Antibody variants against a Desulfovibrionaceae acylphosphatase

The target was acylphosphatase from Desulfovibrionaceae: MLSYTCVVEGKVTGGNFQSWVQSTAQLLGLKGWVRNVADRKAEILLQGDAAKFTAFREHLLAEAPIVDRGEITCNTIEYDKVFDVFEIRG

The starting antibody Fv, with heavy (HC) and light (LC) chains each numbered sequentially, was: VH: QVQLVQSGAEVKKPGASVKVSCKASGYISILDYIHWVRQAPGQGLEWMGYINLKYGRTKYNEKFKGKATMTSDTSASTAYMELSSLRSDDTAVYYCARLDELILLLLYWGQGTTVTVSS VL: DIVMTQSPSTLSASVGDRVTITCKASQSVDNYLAWYQQKPGKAPKLLISDASTLQSGVPSRFSGSGSGTEFTLTISSLQPDDFATYFCQQRRLFTITFGQGTKLEIK

All structures and binding effects described here were predicted by computation, not measured in a laboratory.

The first design, HC Leu31Gln with LC Phe94Ile, was predicted to bind far worse than the starting antibody. HC Leu31, in CDR-H1, had nestled among target Thr24, Leu27, Leu28 and His59, while LC Phe94, in CDR-L3, had covered target Glu58, His59 and Ala62. The variant could not be placed reliably, but a polar amide seemed a poor match for the target's leucines.

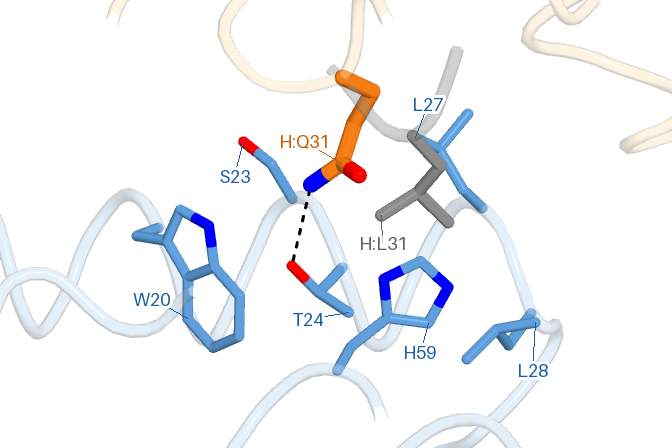
HC Leu31Gln near target Thr24, Leu27, Leu28 and His59, with the old side chain gray, the new one orange and target residues blue. Throughout, dashed lines are the polar contacts of just the one model drawn; a bond that most other predictions lack is treated as absent in the text.

With HC Leu102Phe and Leu104Gly, computed affinity came out far behind the start. In CDR-H3, Leu102 had rested against target Leu28 and Lys52, and Leu104 against target Glu58 and His59. No dependable structure emerged, though the ring may have crowded one site while glycine emptied the other.

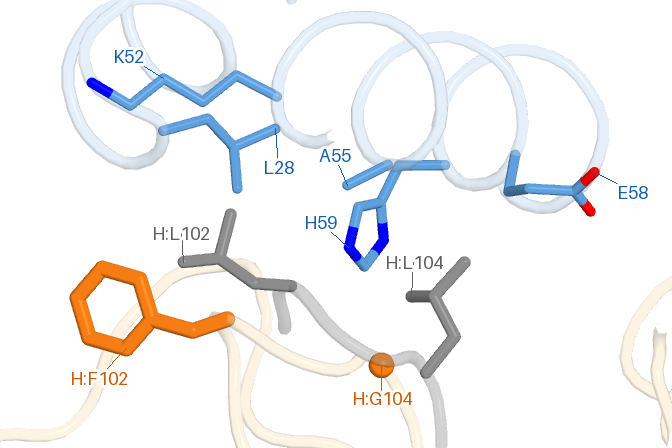
HC Leu102Phe and Leu104Gly laid onto the earlier pose, with target Leu28, Lys52, Glu58 and His59.

HC Tyr55Trp and Arg57Tyr, both in CDR-H2, gave a complex expected to be far less stable than the starting one. HC Tyr55 had only grazed target Trp20, whereas HC Arg57 had hydrogen-bonded to the backbone of target Glu63. The new arrangement was uncertain, but removing a positive charge beside that glutamate was a plausible cost.

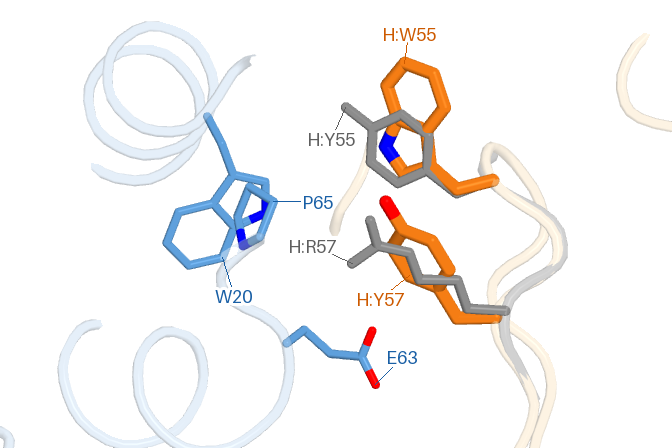
HC Tyr55Trp and Arg57Tyr laid onto the earlier pose, with target Trp20, Glu63 and Pro65.

For HC Leu102His with LC Tyr32Glu, predicted affinity sank far below the start. Histidine replaced a hydrophobic partner of target Leu28 and Lys52, and the CDR-L1 glutamate arrived where tyrosine had brushed target Glu58. The acids may have repelled each other, although the model was too uncertain to show it.

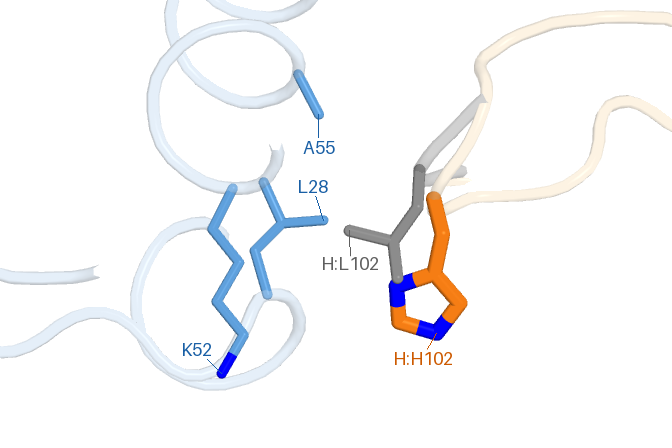
HC Leu102His laid onto the earlier pose, with target Leu28, Lys52 and Ala55.

Next to the start, the design carrying LC Leu93Phe and Phe94Leu was predicted to bind far worse. This swapped neighbouring CDR-L3 side chains, putting a ring where leucine had met target Leu61 and removing the ring over target Glu58, His59 and Ala62. Without a trustworthy complex, the contacts could not explain the loss.

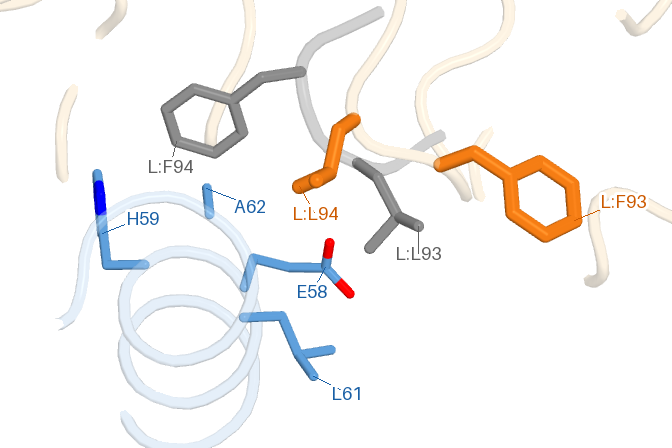
LC Leu93Phe and Phe94Leu beside target Glu58, His59, Leu61 and Ala62.

The computed affinity of HC Glu101Val with LC Leu93Gly came out behind the start. HC Glu101 had leaned on target Leu28 and made a backbone hydrogen bond to target His59. The new contacts were unresolved. Valine's branching near the backbone might have disturbed that bond, and glycine left no side chain to meet target Leu61.

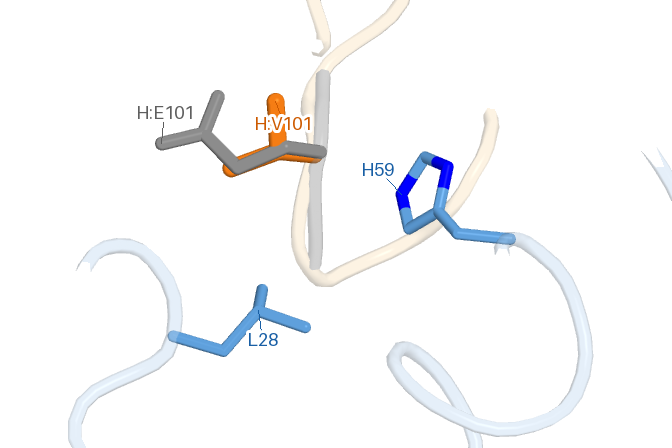
HC Glu101Val beside target Leu28 and His59.

Once the antibody acquired HC Tyr33Asn and LC Leu93Arg, the modelled complex was far less stable than the starting one. HC Tyr33 had lain against target Glu63, and LC Leu93 against target Leu61. No clear binding mode remained. Asparagine was perhaps too short to replace the ring, and charged arginine ill suited to a leucine.

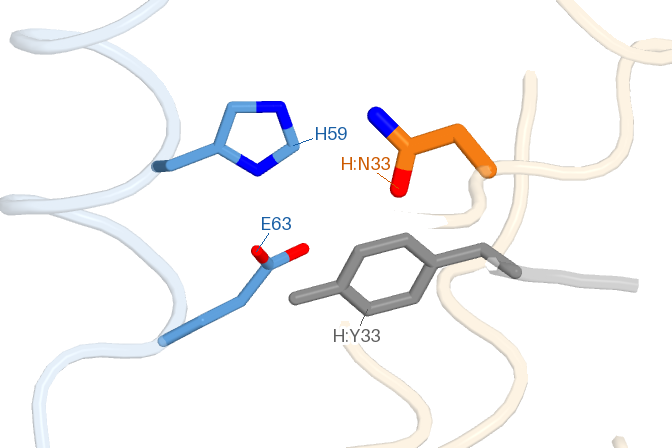
HC Tyr33Asn beside target His59 and Glu63.

With HC Ser29Asn and LC Phe94Leu, predicted affinity rose far above the start, making this the best design so far, and both mutations were carried forward. HC Asn29 met target Leu27 as serine had, while LC Leu94 kept only the ring's contact with target Ala62. HC Arg57 also lost its hydrogen bond to the target Glu63 backbone, and HC Leu102 left target Leu28, so the contacts did not explain the gain. LC Phe94Leu had fared badly alongside LC Leu93Phe, which showed that its companion mattered.

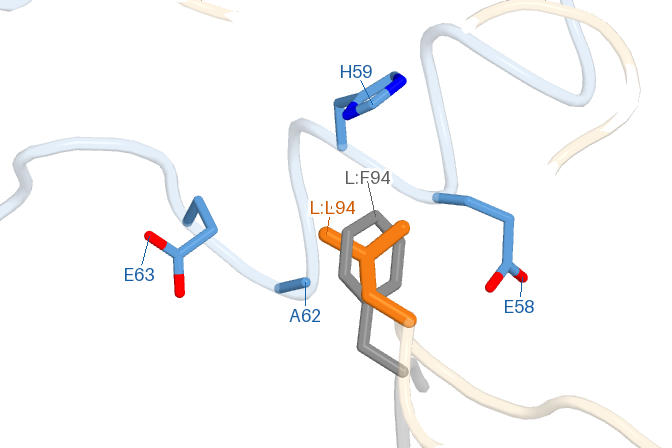
LC Phe94Leu beside target Glu58, His59, Ala62 and Glu63.

Compared with this new best, HC Leu31Pro with Tyr50Trp was predicted to bind far worse. HC Leu31 had still occupied the patch around target Leu27 and Leu28, and HC Tyr50 had hydrogen-bonded to target Glu63. The variant's placement was unreliable, but proline could have distorted CDR-H1, and tryptophan lacked tyrosine's hydroxyl.

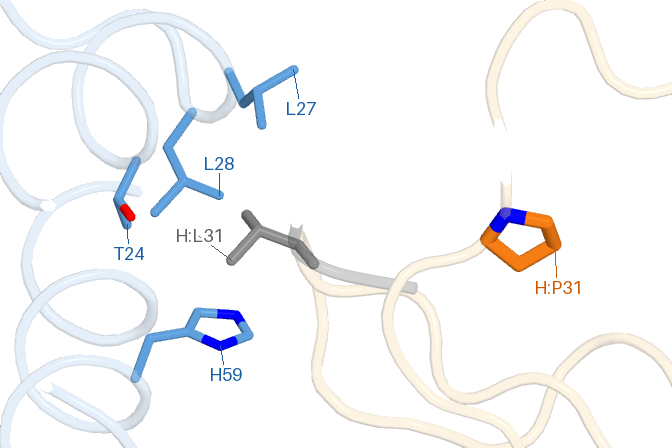
HC Leu31Pro laid onto the earlier pose, with target Thr24, Leu27, Leu28 and His59.

HC Leu31Met with LC Leu94Asp came out far behind the best design so far in computed affinity. Methionine kept a hydrophobic group for target Leu27 and Leu28 but changed its shape, while aspartate put a charge where leucine had touched target Ala62. Burying that charge could have been costly, though no convincing structure was available to check.

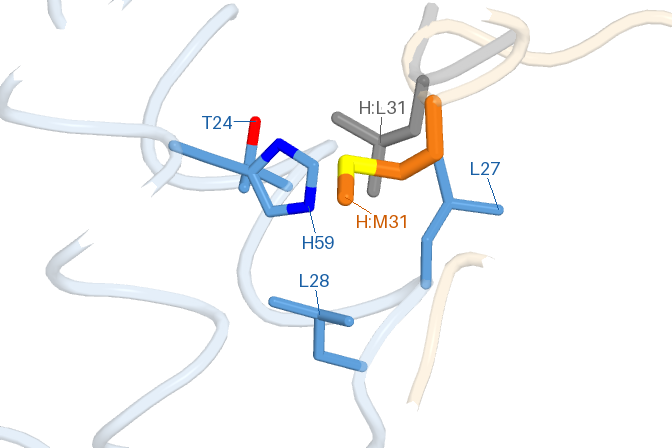
HC Leu31Met laid onto the earlier pose, with target Thr24, Leu27, Leu28 and His59.

Given HC Ile30Thr and Arg57His, the complex was expected to be far less stable than that of the best design so far. HC Ile30 had sat against target Ser23, Thr24 and Leu27, and HC Arg57 had formed a salt bridge with target Glu63. The antibody now sat differently, with HC Thr30 making no lasting contact and HC His57 hydrogen-bonding to target Ser19. Losing both a hydrophobic anchor and a charge pair may have let it shift.

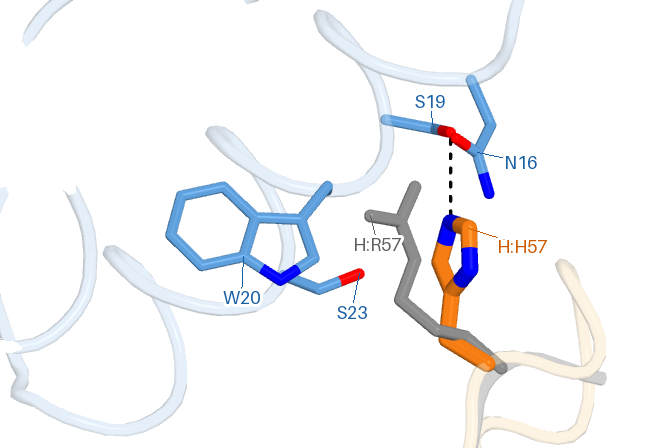
HC Arg57His with the old binder laid onto the new pose, near target Asn16, Ser19, Trp20 and Ser23.

For HC Glu101Thr with LC Leu93Phe, predicted affinity fell far below the best design so far. HC Thr101 lost the backbone hydrogen bond to target His59 and only skimmed target Leu28, Ala55 and His59. LC Phe93 still reached target Leu61 but lacked leucine's backbone hydrogen bond to target Glu58, and HC Tyr50 no longer pressed against target Glu63. Both CDR3 loops appeared less well seated.

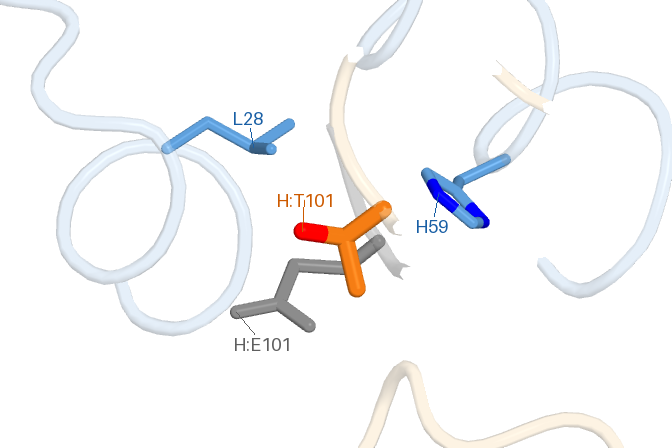
HC Glu101Thr beside target Leu28 and His59.

HC Glu101Leu with LC Tyr32Lys was predicted to bind better than the best design so far, and both mutations were kept. HC Leu101 preserved the contact with target Leu28 and the backbone hydrogen bond to target His59, although HC Leu31 drew away from target Leu28. LC Lys32 lightly touched target Glu58, whereas tyrosine had by then been grazing target Thr54. Either the better hydrophobic match or the positive charge near an acid could have helped.

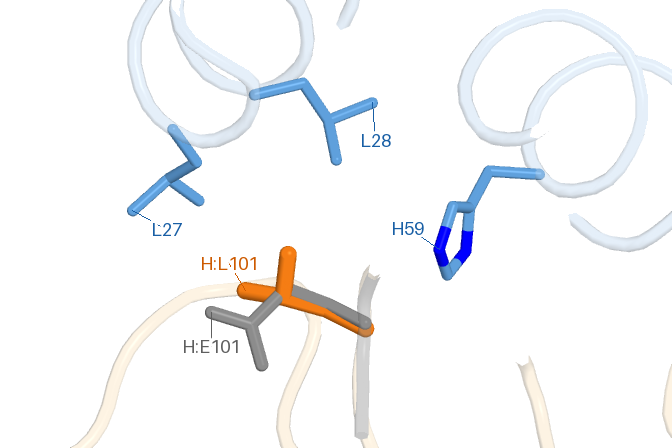
HC Glu101Leu beside target Leu27, Leu28 and His59.

Set against that design, HC Tyr55Arg with Leu106Pro came out ahead in computed affinity and became the new best. HC Tyr55 had scarcely reached target Asn16, but arginine lay against target Trp20, formed a salt bridge with target Glu63 and hydrogen-bonded to its backbone. LC Lys32 also gained a salt bridge with target Glu58. Neither residue at HC 106 held a steady target contact, so any contribution from proline was probably through the shape of CDR-H3.

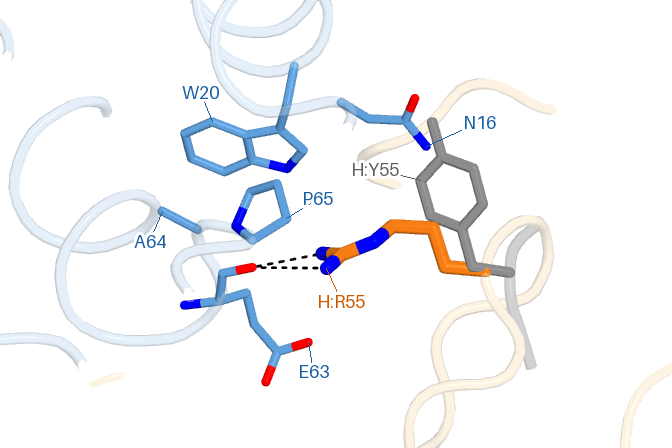
HC Tyr55Arg beside target Asn16, Trp20, Glu63, Ala64 and Pro65.

With HC Arg55Tyr and Leu101Pro, the modelled complex was about as stable as before, and the best design so far stayed unchanged. Tyrosine gave up arginine's bonds to target Glu63 and merely brushed target Asn16 and Trp20. HC Pro101 kept the backbone hydrogen bond to target His59 but left target Leu28, which HC Leu31 picked up again. The changes may have offset each other, or the arginine may have mattered less than its contacts suggested.

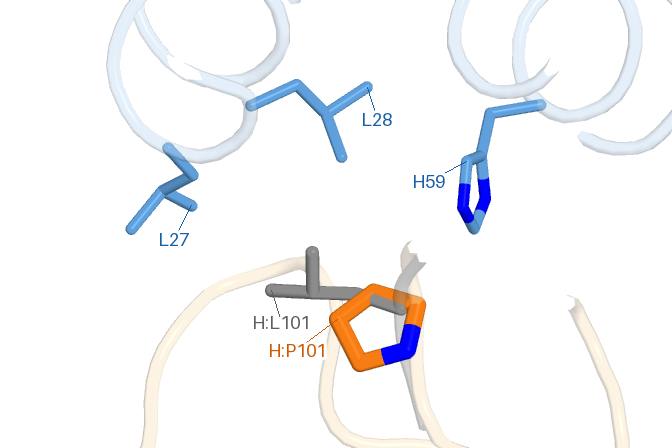
HC Leu101Pro beside target Leu27, Leu28 and His59.

HC Ile30Val with Arg55Glu sent predicted affinity far below the best design so far. HC Ile30 had been resting on target Trp20 and Ser23, and the shorter valine made only glancing contact with that helix. HC Glu55 lost the interactions with target Trp20 and Glu63 and just reached target Asn16. Unlike neutral tyrosine, it was presumably repelled by the target's glutamate.

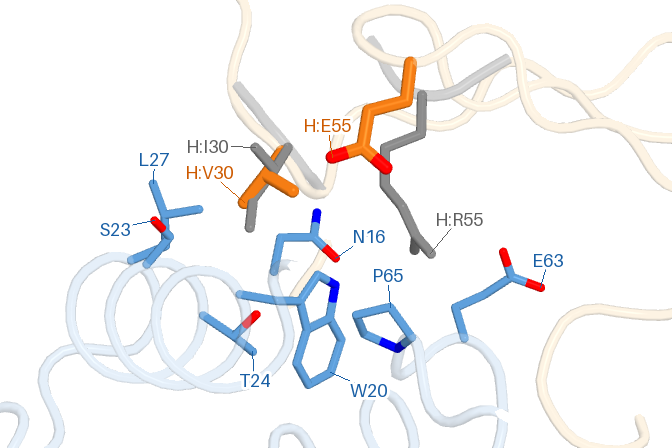
HC Ile30Val and Arg55Glu near target Asn16, Trp20, Ser23 and Glu63.

Next to the best design so far, HC Leu101Thr with LC Leu93Phe was predicted to bind far worse. Threonine again lost the backbone hydrogen bond to target His59 and loosened from target Leu28, while LC Phe93 traded target Leu61 for His59 and Glu63. HC Leu102 gained target Ala51, but HC Tyr50 eased off target Glu63, HC Leu104 left target Ala55, and the salt bridge from LC Lys32 to target Glu58 broke. The disturbance seemed to spread across the interface.

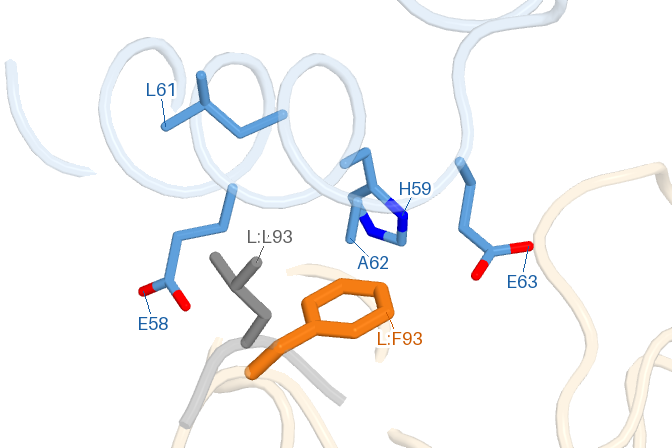
LC Leu93Phe beside target Glu58, His59, Leu61, Ala62 and Glu63.

The computed affinity of HC Leu31Tyr with LC Leu93Asn came out far behind the best design so far. HC Leu31 had fitted against target Thr24, Leu27 and His59, and LC Leu93 against target Glu58, Leu61 and Ala62. The resulting geometry was uncertain, but tyrosine may have been too bulky and asparagine too polar.

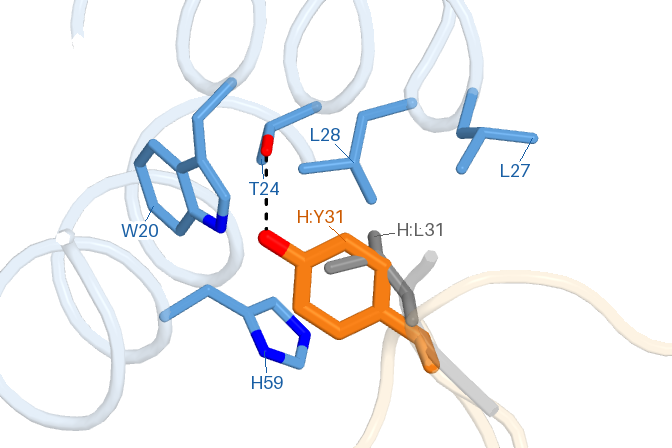
HC Leu31Tyr beside target Trp20, Thr24, Leu27, Leu28 and His59.

The best design overall carried HC Ser29Asn, Tyr55Arg, Glu101Leu and Leu106Pro with LC Tyr32Lys and Phe94Leu, and was predicted to bind far better than the start, through a confidently modelled interface. Its sequence was: VH: QVQLVQSGAEVKKPGASVKVSCKASGYINILDYIHWVRQAPGQGLEWMGYINLKRGRTKYNEKFKGKATMTSDTSASTAYMELSSLRSDDTAVYYCARLDLLILLPLYWGQGTTVTVSS VL: DIVMTQSPSTLSASVGDRVTITCKASQSVDNKLAWYQQKPGKAPKLLISDASTLQSGVPSRFSGSGSGTEFTLTISSLQPDDFATYFCQQRRLLTITFGQGTKLEIK

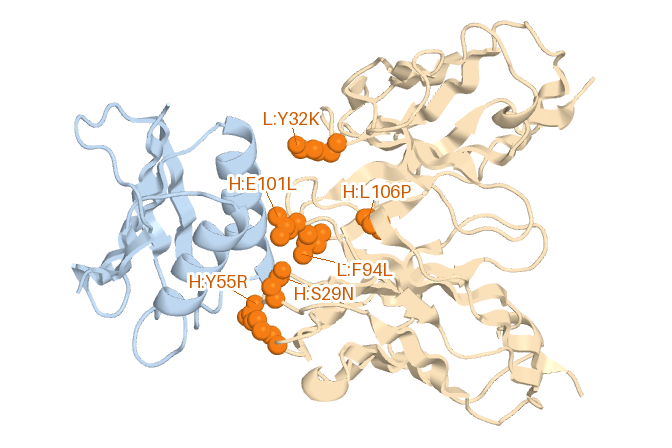
The whole final complex, with the target pale blue, the binder pale orange and side chains that differ from the start as orange spheres.

The predictions favored aliphatic side chains against the target's helices: HC Ile30, Leu31 and Leu101 along the face running from target Trp20 to Leu28, and HC Leu102, HC Leu104, LC Leu93 and LC Leu94 along target Lys52 to Ala62. HC Asn29, beside target Leu27, arrived with LC Leu94 in the largest predicted gain. At HC 101, the better designs kept the backbone hydrogen bond to target His59, which both leucine and proline allowed. The target's acids were best met by basic or hydrogen-bonding partners: HC Tyr50, Arg57 and, less critically, Arg55 at target Glu63, with HC Tyr33 alongside, and LC Lys32 and Arg91 at target Glu58.

Because mutations always came in pairs, individual preferences remained inferences. With that caution, the predictions favored keeping the leucines at HC 31, 102 and 104 and LC 93, along with HC Ile30, Tyr33, Tyr50 and Arg57, and avoiding threonine or valine at HC 101 and acidic side chains at HC 55, LC 32 and LC 94.